Minibinder design review: the Synechococcus cytochrome c-550-like protein

An asparagine within the CXXCH motif, the signature of c-type cytochromes, marks this site on the cytochrome c-550-like protein from Synechococcus sp. The binder is a 78-residue minibinder. All structures and outcomes here are computed predictions, plausible but untested by experiment.

Target sequence: RIDPYVSHYLRTTEPIELPWDAEGHMLTFTPEQLTDGKNRFQSACLNCHVGGSTLPAPNISLSLKDLRGATPPRDTIQALVEYQRDPRSYDGTEVSYGCRPVPPSWMDDEALRNLAAFILRAAQVAPGWGSNAIGGG

Starting binder: DRAAFNDLEALVDEYSAIENPTIEDLQEFLKKIRKLFKKHGAYAFQASPDNSPEWKKLFKRYRKLLIQYEELHWKLKQ

Modelled complex:
Amino acid sequence: RIDPYVSHYLRTTEPIELPWDAEGHMLTFTPEQLTDGKNRFQSACLNCHVGGSTLPAPNISLSLKDLRGATPPRDTIQALVEYQRDPRSYDGTEVSYGCRPVPPSWMDDEALRNLAAFILRAAQVAPGWGSNAIGGG
Amino acid sequence: DRAAFNDLEALVDEYSAIENPTIEDLQEFLKKIRKLFKKHGAYAFQASPDNSPEWKKLFKRYRKLLIQYEELHWKLKQ
């Protein structure tokens, strides 16, 4: 029921709090919710984001540094959900065609929050998240 | 799309044939995948509920290799 990866590599055996927004509001996620997020990441995101990297782009990953460097910053649950509903370029100026929008018919708001939670928690604590074996390219 | 499918299938076939792939094998796989993504565009390889059954089957095989890479990569980074 709880993925061993969540307990071991995400260090999540009890509920955790993650930032909802940049204004200090927090949401609570259980290990079960992070497990749901991991399963959704594997089905929806892994094709391009193996290990938190980004194919084929050489310089933009899902690392915490790269999430924070986006416009707007994508290091909160709200910002990640907004991105996944309507993907934008890293500088925020254009629609991104490299990432498919995730409509509510695919993942409802709760599901998408769990997906965002997995991404953000992995960016905070998972060893090697965002690095890739082939260098920056 | 047919060319993107055939190119991905060929790479997945090649690397799936390796029994107990090393991290170096999977790194080489990812180098070739990156070239494919550059050739066809990332759009061609998006997972979605609308993927055809053939694409869903191929992507499952592709993701199996990616998961093997992740497991080896993360063990090295601990």

The binder's second helix lies against target V50, L55 and P56, the following loop reaches target R100, and the third helix runs from that asparagine, N47, to target Y5 and W129. Each mutant is built on and compared with the best design so far, called the reference.

With Q46G in the binder's loop, predicted binding is weakened relative to the reference. Glutamine hydrogen bonds to the backbone of target Y97 and G98 and rests against R100, whereas glycine offers only a backbone hydrogen bond to R100. Losing the side chain, or loosening the loop, may be the cost. The change is dropped.

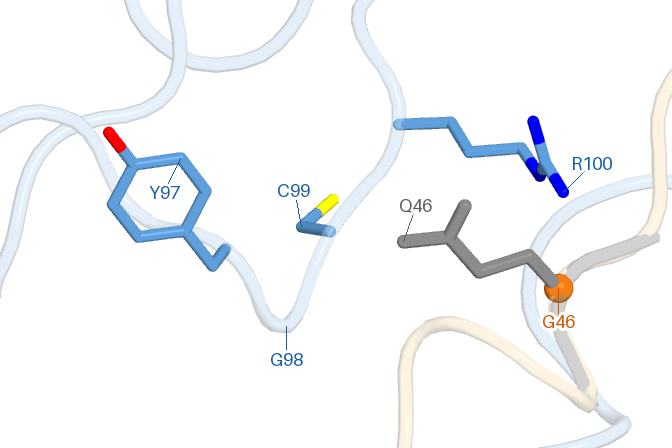
Q46G beside target Y97, G98 and R100, with the old side chain gray, the new residue orange and the target blue. These views use one predicted model apiece and draw its polar contacts as dashes; the text follows the consensus of the predictions, so the two can differ.

Following W74A in the third helix, predicted binding is essentially unaltered. Tryptophan touches target Y5, G51 and W129, while alanine touches only Y9. That so large a ring can go at no clear cost suggests it brings little net benefit here. The reference stands.

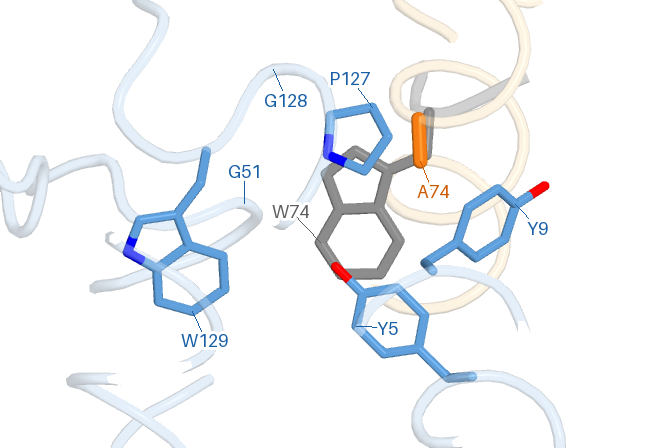
W74A among target Y5, Y9, G51 and W129.

Following Q46A and W74F, the modelled complex is more stable. Binder A46 gives up glutamine's hydrogen bonds but stays against target R100. Binder F74 keeps tryptophan's partners and adds target Y9 and P127, so the smaller ring may settle better among these aromatic and proline side chains. This mutant alone cannot divide the credit, and both changes enter the reference.

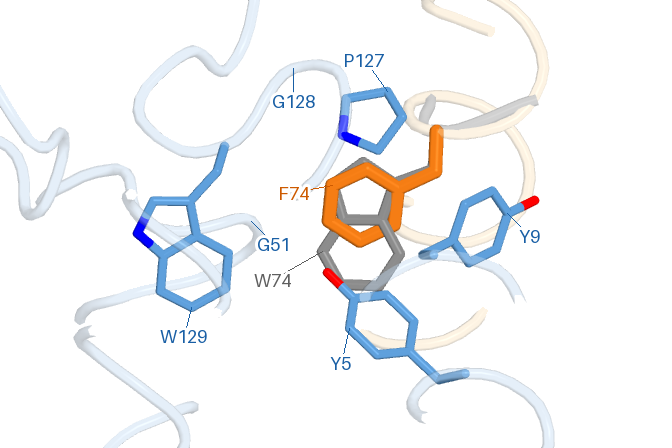
W74F among target Y5, Y9, P127 and W129.

With K77Q, at the end of the third helix, predicted binding is slightly improved. Both side chains lie on target P127 and G128, and neighbouring binder Q78 gains a hydrogen bond and packing with target H8. A neutral amide may suit this uncharged patch better than lysine does. The change is carried forward.

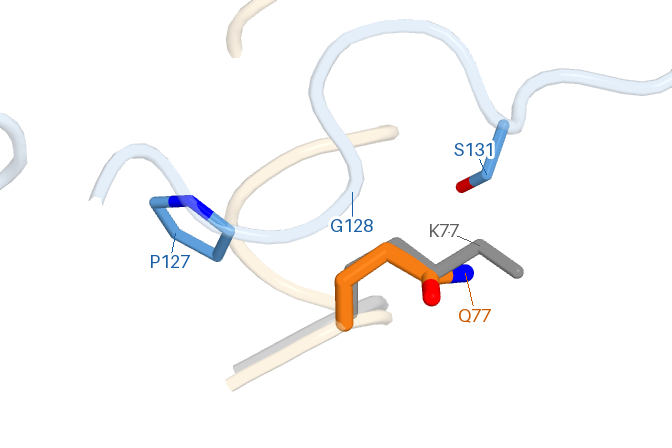
K77Q near target P127, G128 and S131.

Following F37L and Q77Y, binding is expected to be about the same. In the second helix, leucine keeps target L55 and P56 but loses C48. Tyrosine extends the reach of binder position 77 to target S131 and A133. The changes may each be neutral or may cancel, and neither is kept.

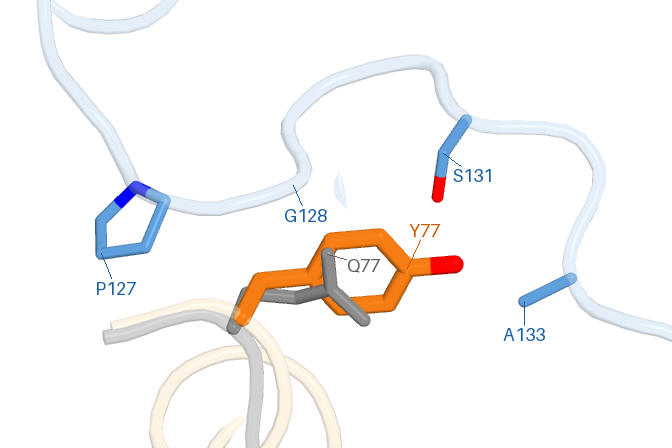
Q77Y near target P127, G128, S131 and A133.

Following K31R, A42F and H73Q, the complex is predicted to be far less stable. Binder R31, in the second helix, largely loses lysine's contact with target I134. In the loop, F42 adds target G98 to P56. In the third helix, Q73 trades histidine's hydrogen bond to the target G128 backbone and its contact with N132 for a bond to S131. Lost helix contacts or added loop bulk could be responsible, and all three changes are discarded.

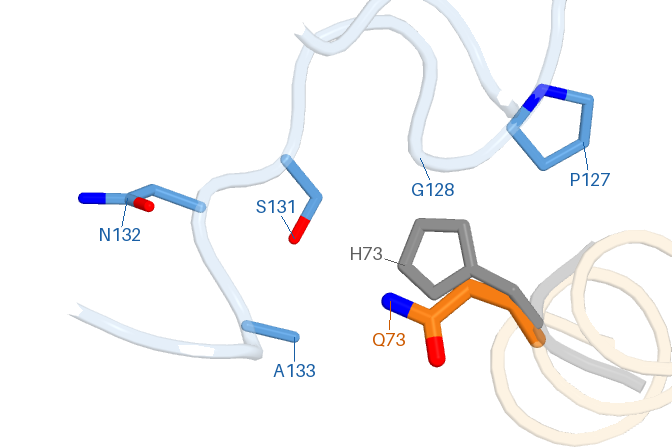
H73Q beside target G128, S131 and N132.

With I33L, Y43Q and Q78N, computed binding is weakened. Binder L33, in the second helix, comes to rest on target L55. In the loop, Q43 replaces tyrosine's packing against target Y97 and R100 with a hydrogen bond to the Y97 backbone. The shorter terminal N78 loses target H8 and scarcely reaches P127. Either loss could matter, and the reference stays.

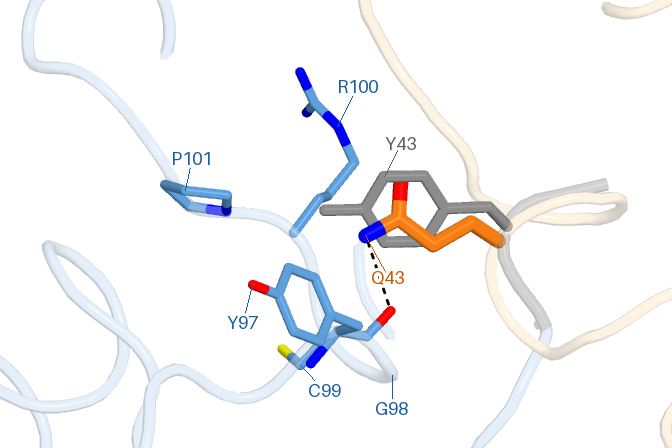
Y43Q beside target Y97, G98 and R100.

Following F37K and Y43R, predicted binding is roughly unaltered. Lysine meets the same target residues as phenylalanine, C48, L55 and P56, presumably through its hydrocarbon stem. Arginine lies along target Y97 and G98 and hydrogen bonds to the backbone of Y97 and C99. Long side chains seem able to stand in for these rings, at least together, but the pair is not adopted.

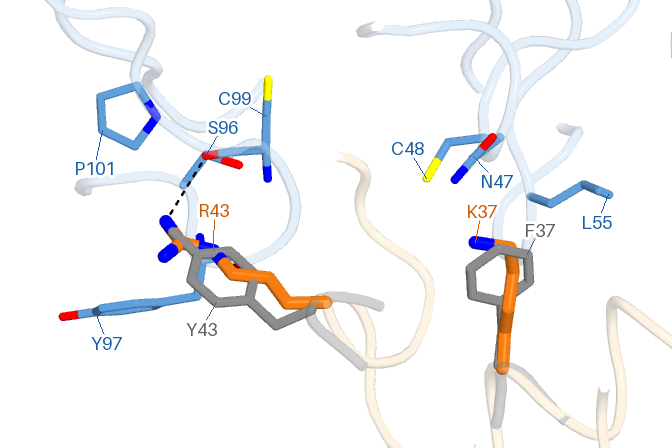
Y43R and F37K with target C48, L55, Y97 and C99.

Following R63S and F74I, both in the third helix, the modelled complex is less stable. Arginine hydrogen bonds to target N47 and the Q42 backbone and leans on L46, while serine hardly reaches this surface. Isoleucine keeps target Y9 and P127 but loses Y5, G51 and W129. Both changes thin the interface, so neither can be singled out, and both are dropped.

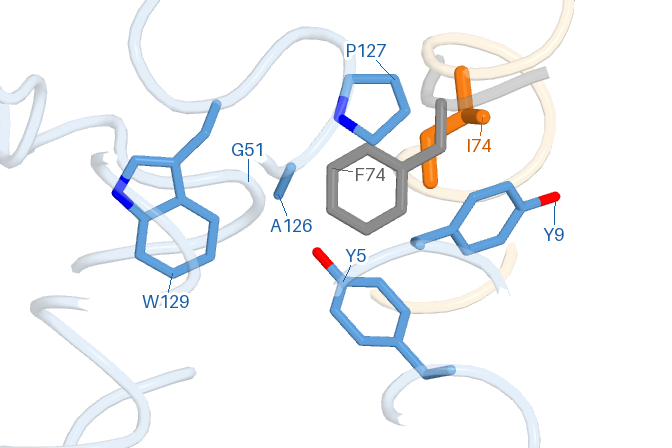
F74I among target Y5, Y9, P127 and W129.

With Y43Q, A47S and Y62D, predicted binding is about unchanged. Binder Q43 again exchanges ring packing for a hydrogen bond to the target Y97 backbone, and S47 in the same loop gains one to the target S43 backbone. In the third helix, D62 loses tyrosine's hydrogen bond and packing with target N47. The new bonds may offset the losses. The reference is retained.

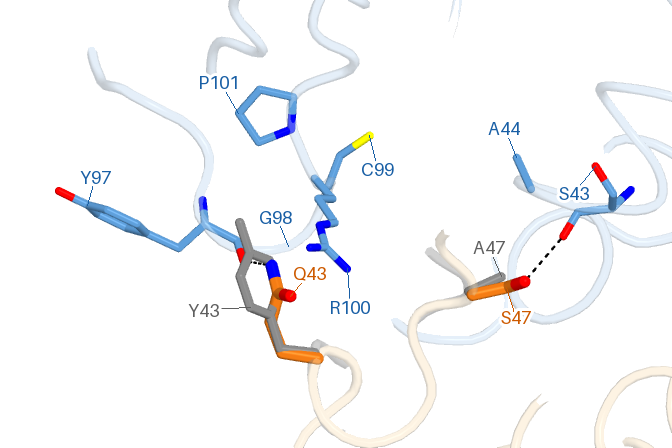
Y43Q and A47S with target S43, A44, Y97 and R100.

Following K56Q in the third helix, computed binding is much the same. Neither side chain makes a lasting contact with the target, which probably explains why removing the charge matters so little. The change is not kept.

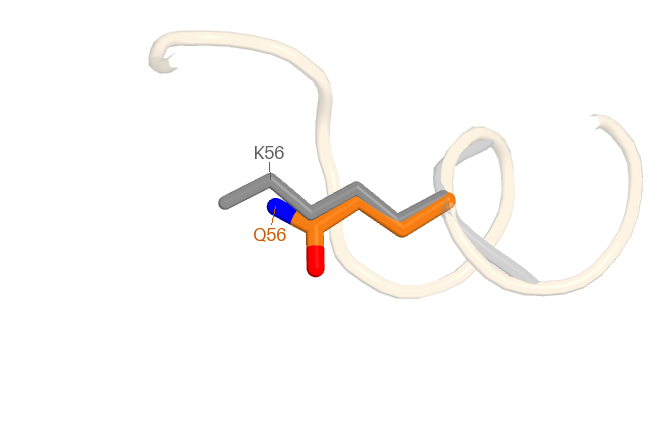
K56Q, with no target residue near enough to be drawn.

Following L30Y and Q78Y, the complex is expected to be less stable. In the second helix, Y30 keeps target V50, exchanges I134 for L55 and G135, and hydrogen bonds to S53. Binder Y78 leaves target H8 and P127 for P4 and Y5. The larger rings find new partners but may displace more useful contacts, and both are set aside.

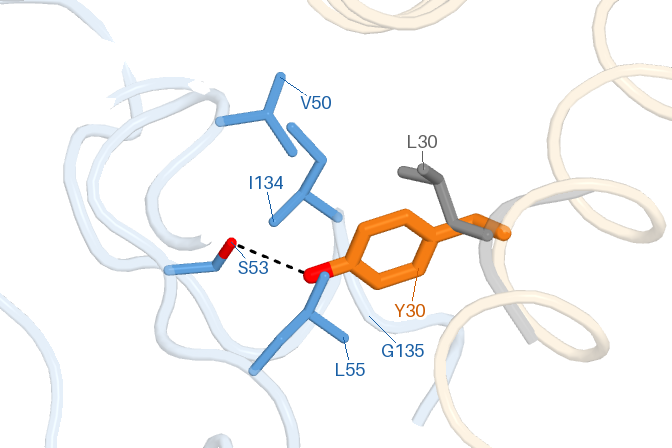
L30Y among target V50, S53, L55, I134 and G135.

With F74W, which restores the starting residue, predicted binding is greatly weakened. Phenylalanine touches target Y5, Y9, G51, P127 and W129, but tryptophan retains only Y5. Binder H73 and Q78 also lose their hydrogen bonds to target G128 and H8. This single change isolates position 74 and suggests that the larger ring fits poorly and unsettles the end of the helix. F74 stays.

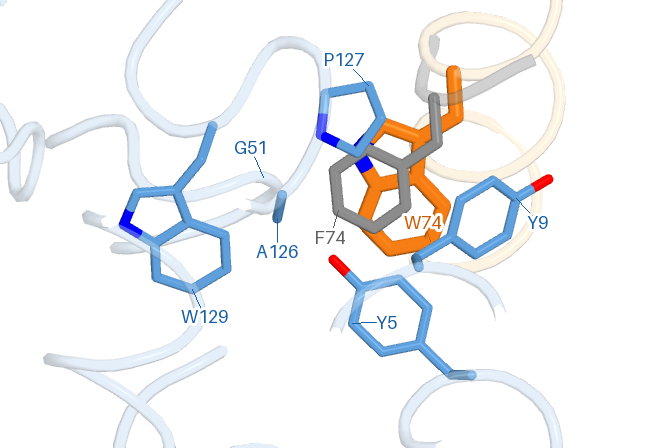
F74W among target Y5, Y9, G51, P127 and W129.

Following I23L, N51D and Q77N, predicted binding is slightly enhanced. Binder positions 23, in the second helix, and 51, in the loop, have no consistent target contact before or after, and N77 lies on target P127 and G128 as glutamine does. Elsewhere, the backbones of binder A46 and A47 gain hydrogen bonds to target R100. The loop may sit better, though the changed residues' own contacts do not explain the gain. All three changes join the reference.

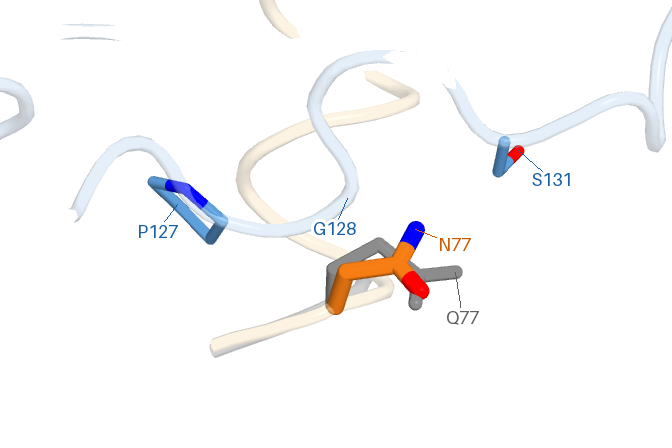
Q77N near target P127, G128 and S131.

Following L30Y and R34T in the second helix, the modelled complex is far less stable. Binder Y30 keeps target V50 and I134 and again adds L55, G135 and a hydrogen bond to S53. Threonine touches target P56 and A57 in place of arginine's L55 and P58. Binder A42 meanwhile loses target P56 and G98, and binder Y43 loses target Y97, suggesting a disturbance that spreads into the loop. Neither change is kept.

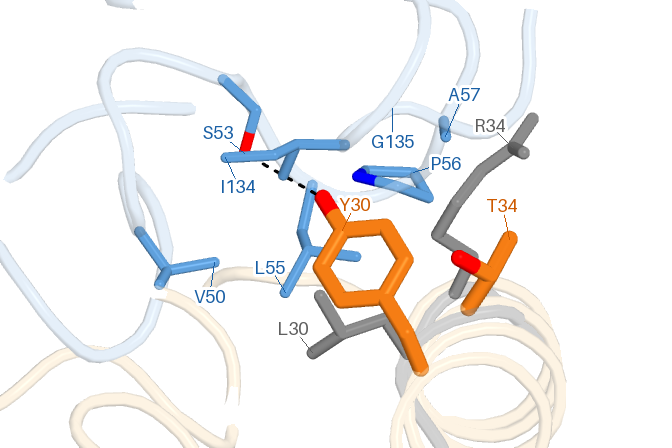
L30Y and R34T with target V50, S53, L55, P56 and A57.

The best design overall carries I23L, Q46A, N51D, W74F and K77N, and is predicted to bind far better than the starting binder.

Final binder: DRAAFNDLEALVDEYSAIENPTLEDLQEFLKKIRKLFKKHGAYAFAASPDDSPEWKKLFKRYRKLLIQYEELHFKLNQ

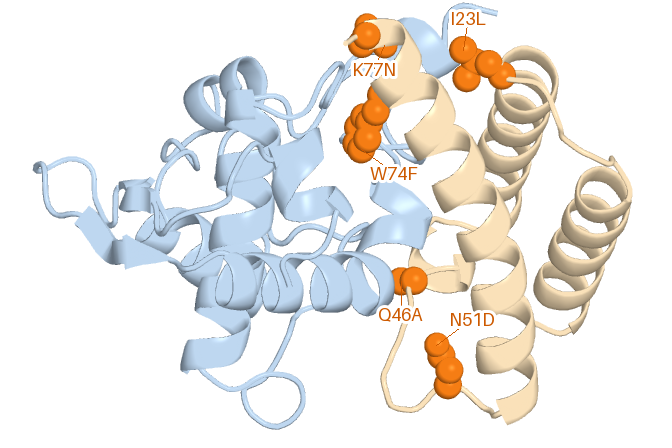
The final complex, with the target pale blue, the binder pale orange and the side chains that differ from the start as orange spheres.

The predictions most clearly favor phenylalanine at binder position 74, against target Y5, Y9, P127 and W129. Nearby, they slightly favor a neutral amide at 77 over lysine, and the best design retains H73 and Q78 as hydrogen-bonding partners for target G128 and H8. In the binder's loop, the favored arrangement has alanine at 46, with backbone hydrogen bonds to target R100.

Across the middle of the site, the favored designs keep binder L30, L66 and Y69 as hydrophobic cover for target V50, R34 along target L55 and P58, and R63 reaching target Q42 and N47, although none of these is tested alone. Binder positions 37 and 43 appear more permissive, accepting either rings or long polar side chains in the combinations tried.

The predictions argue against tryptophan at 74 and glycine at 46. With less certainty, because the changes come in groups, they also disfavor tyrosine at 30, short side chains at 34 and 63, isoleucine at 74, replacing Q78, and the combination of K31R, A42F and H73Q. On this target, a side chain that fits while preserving its neighbours' contacts tends to be predicted to do better than one that simply touches more residues.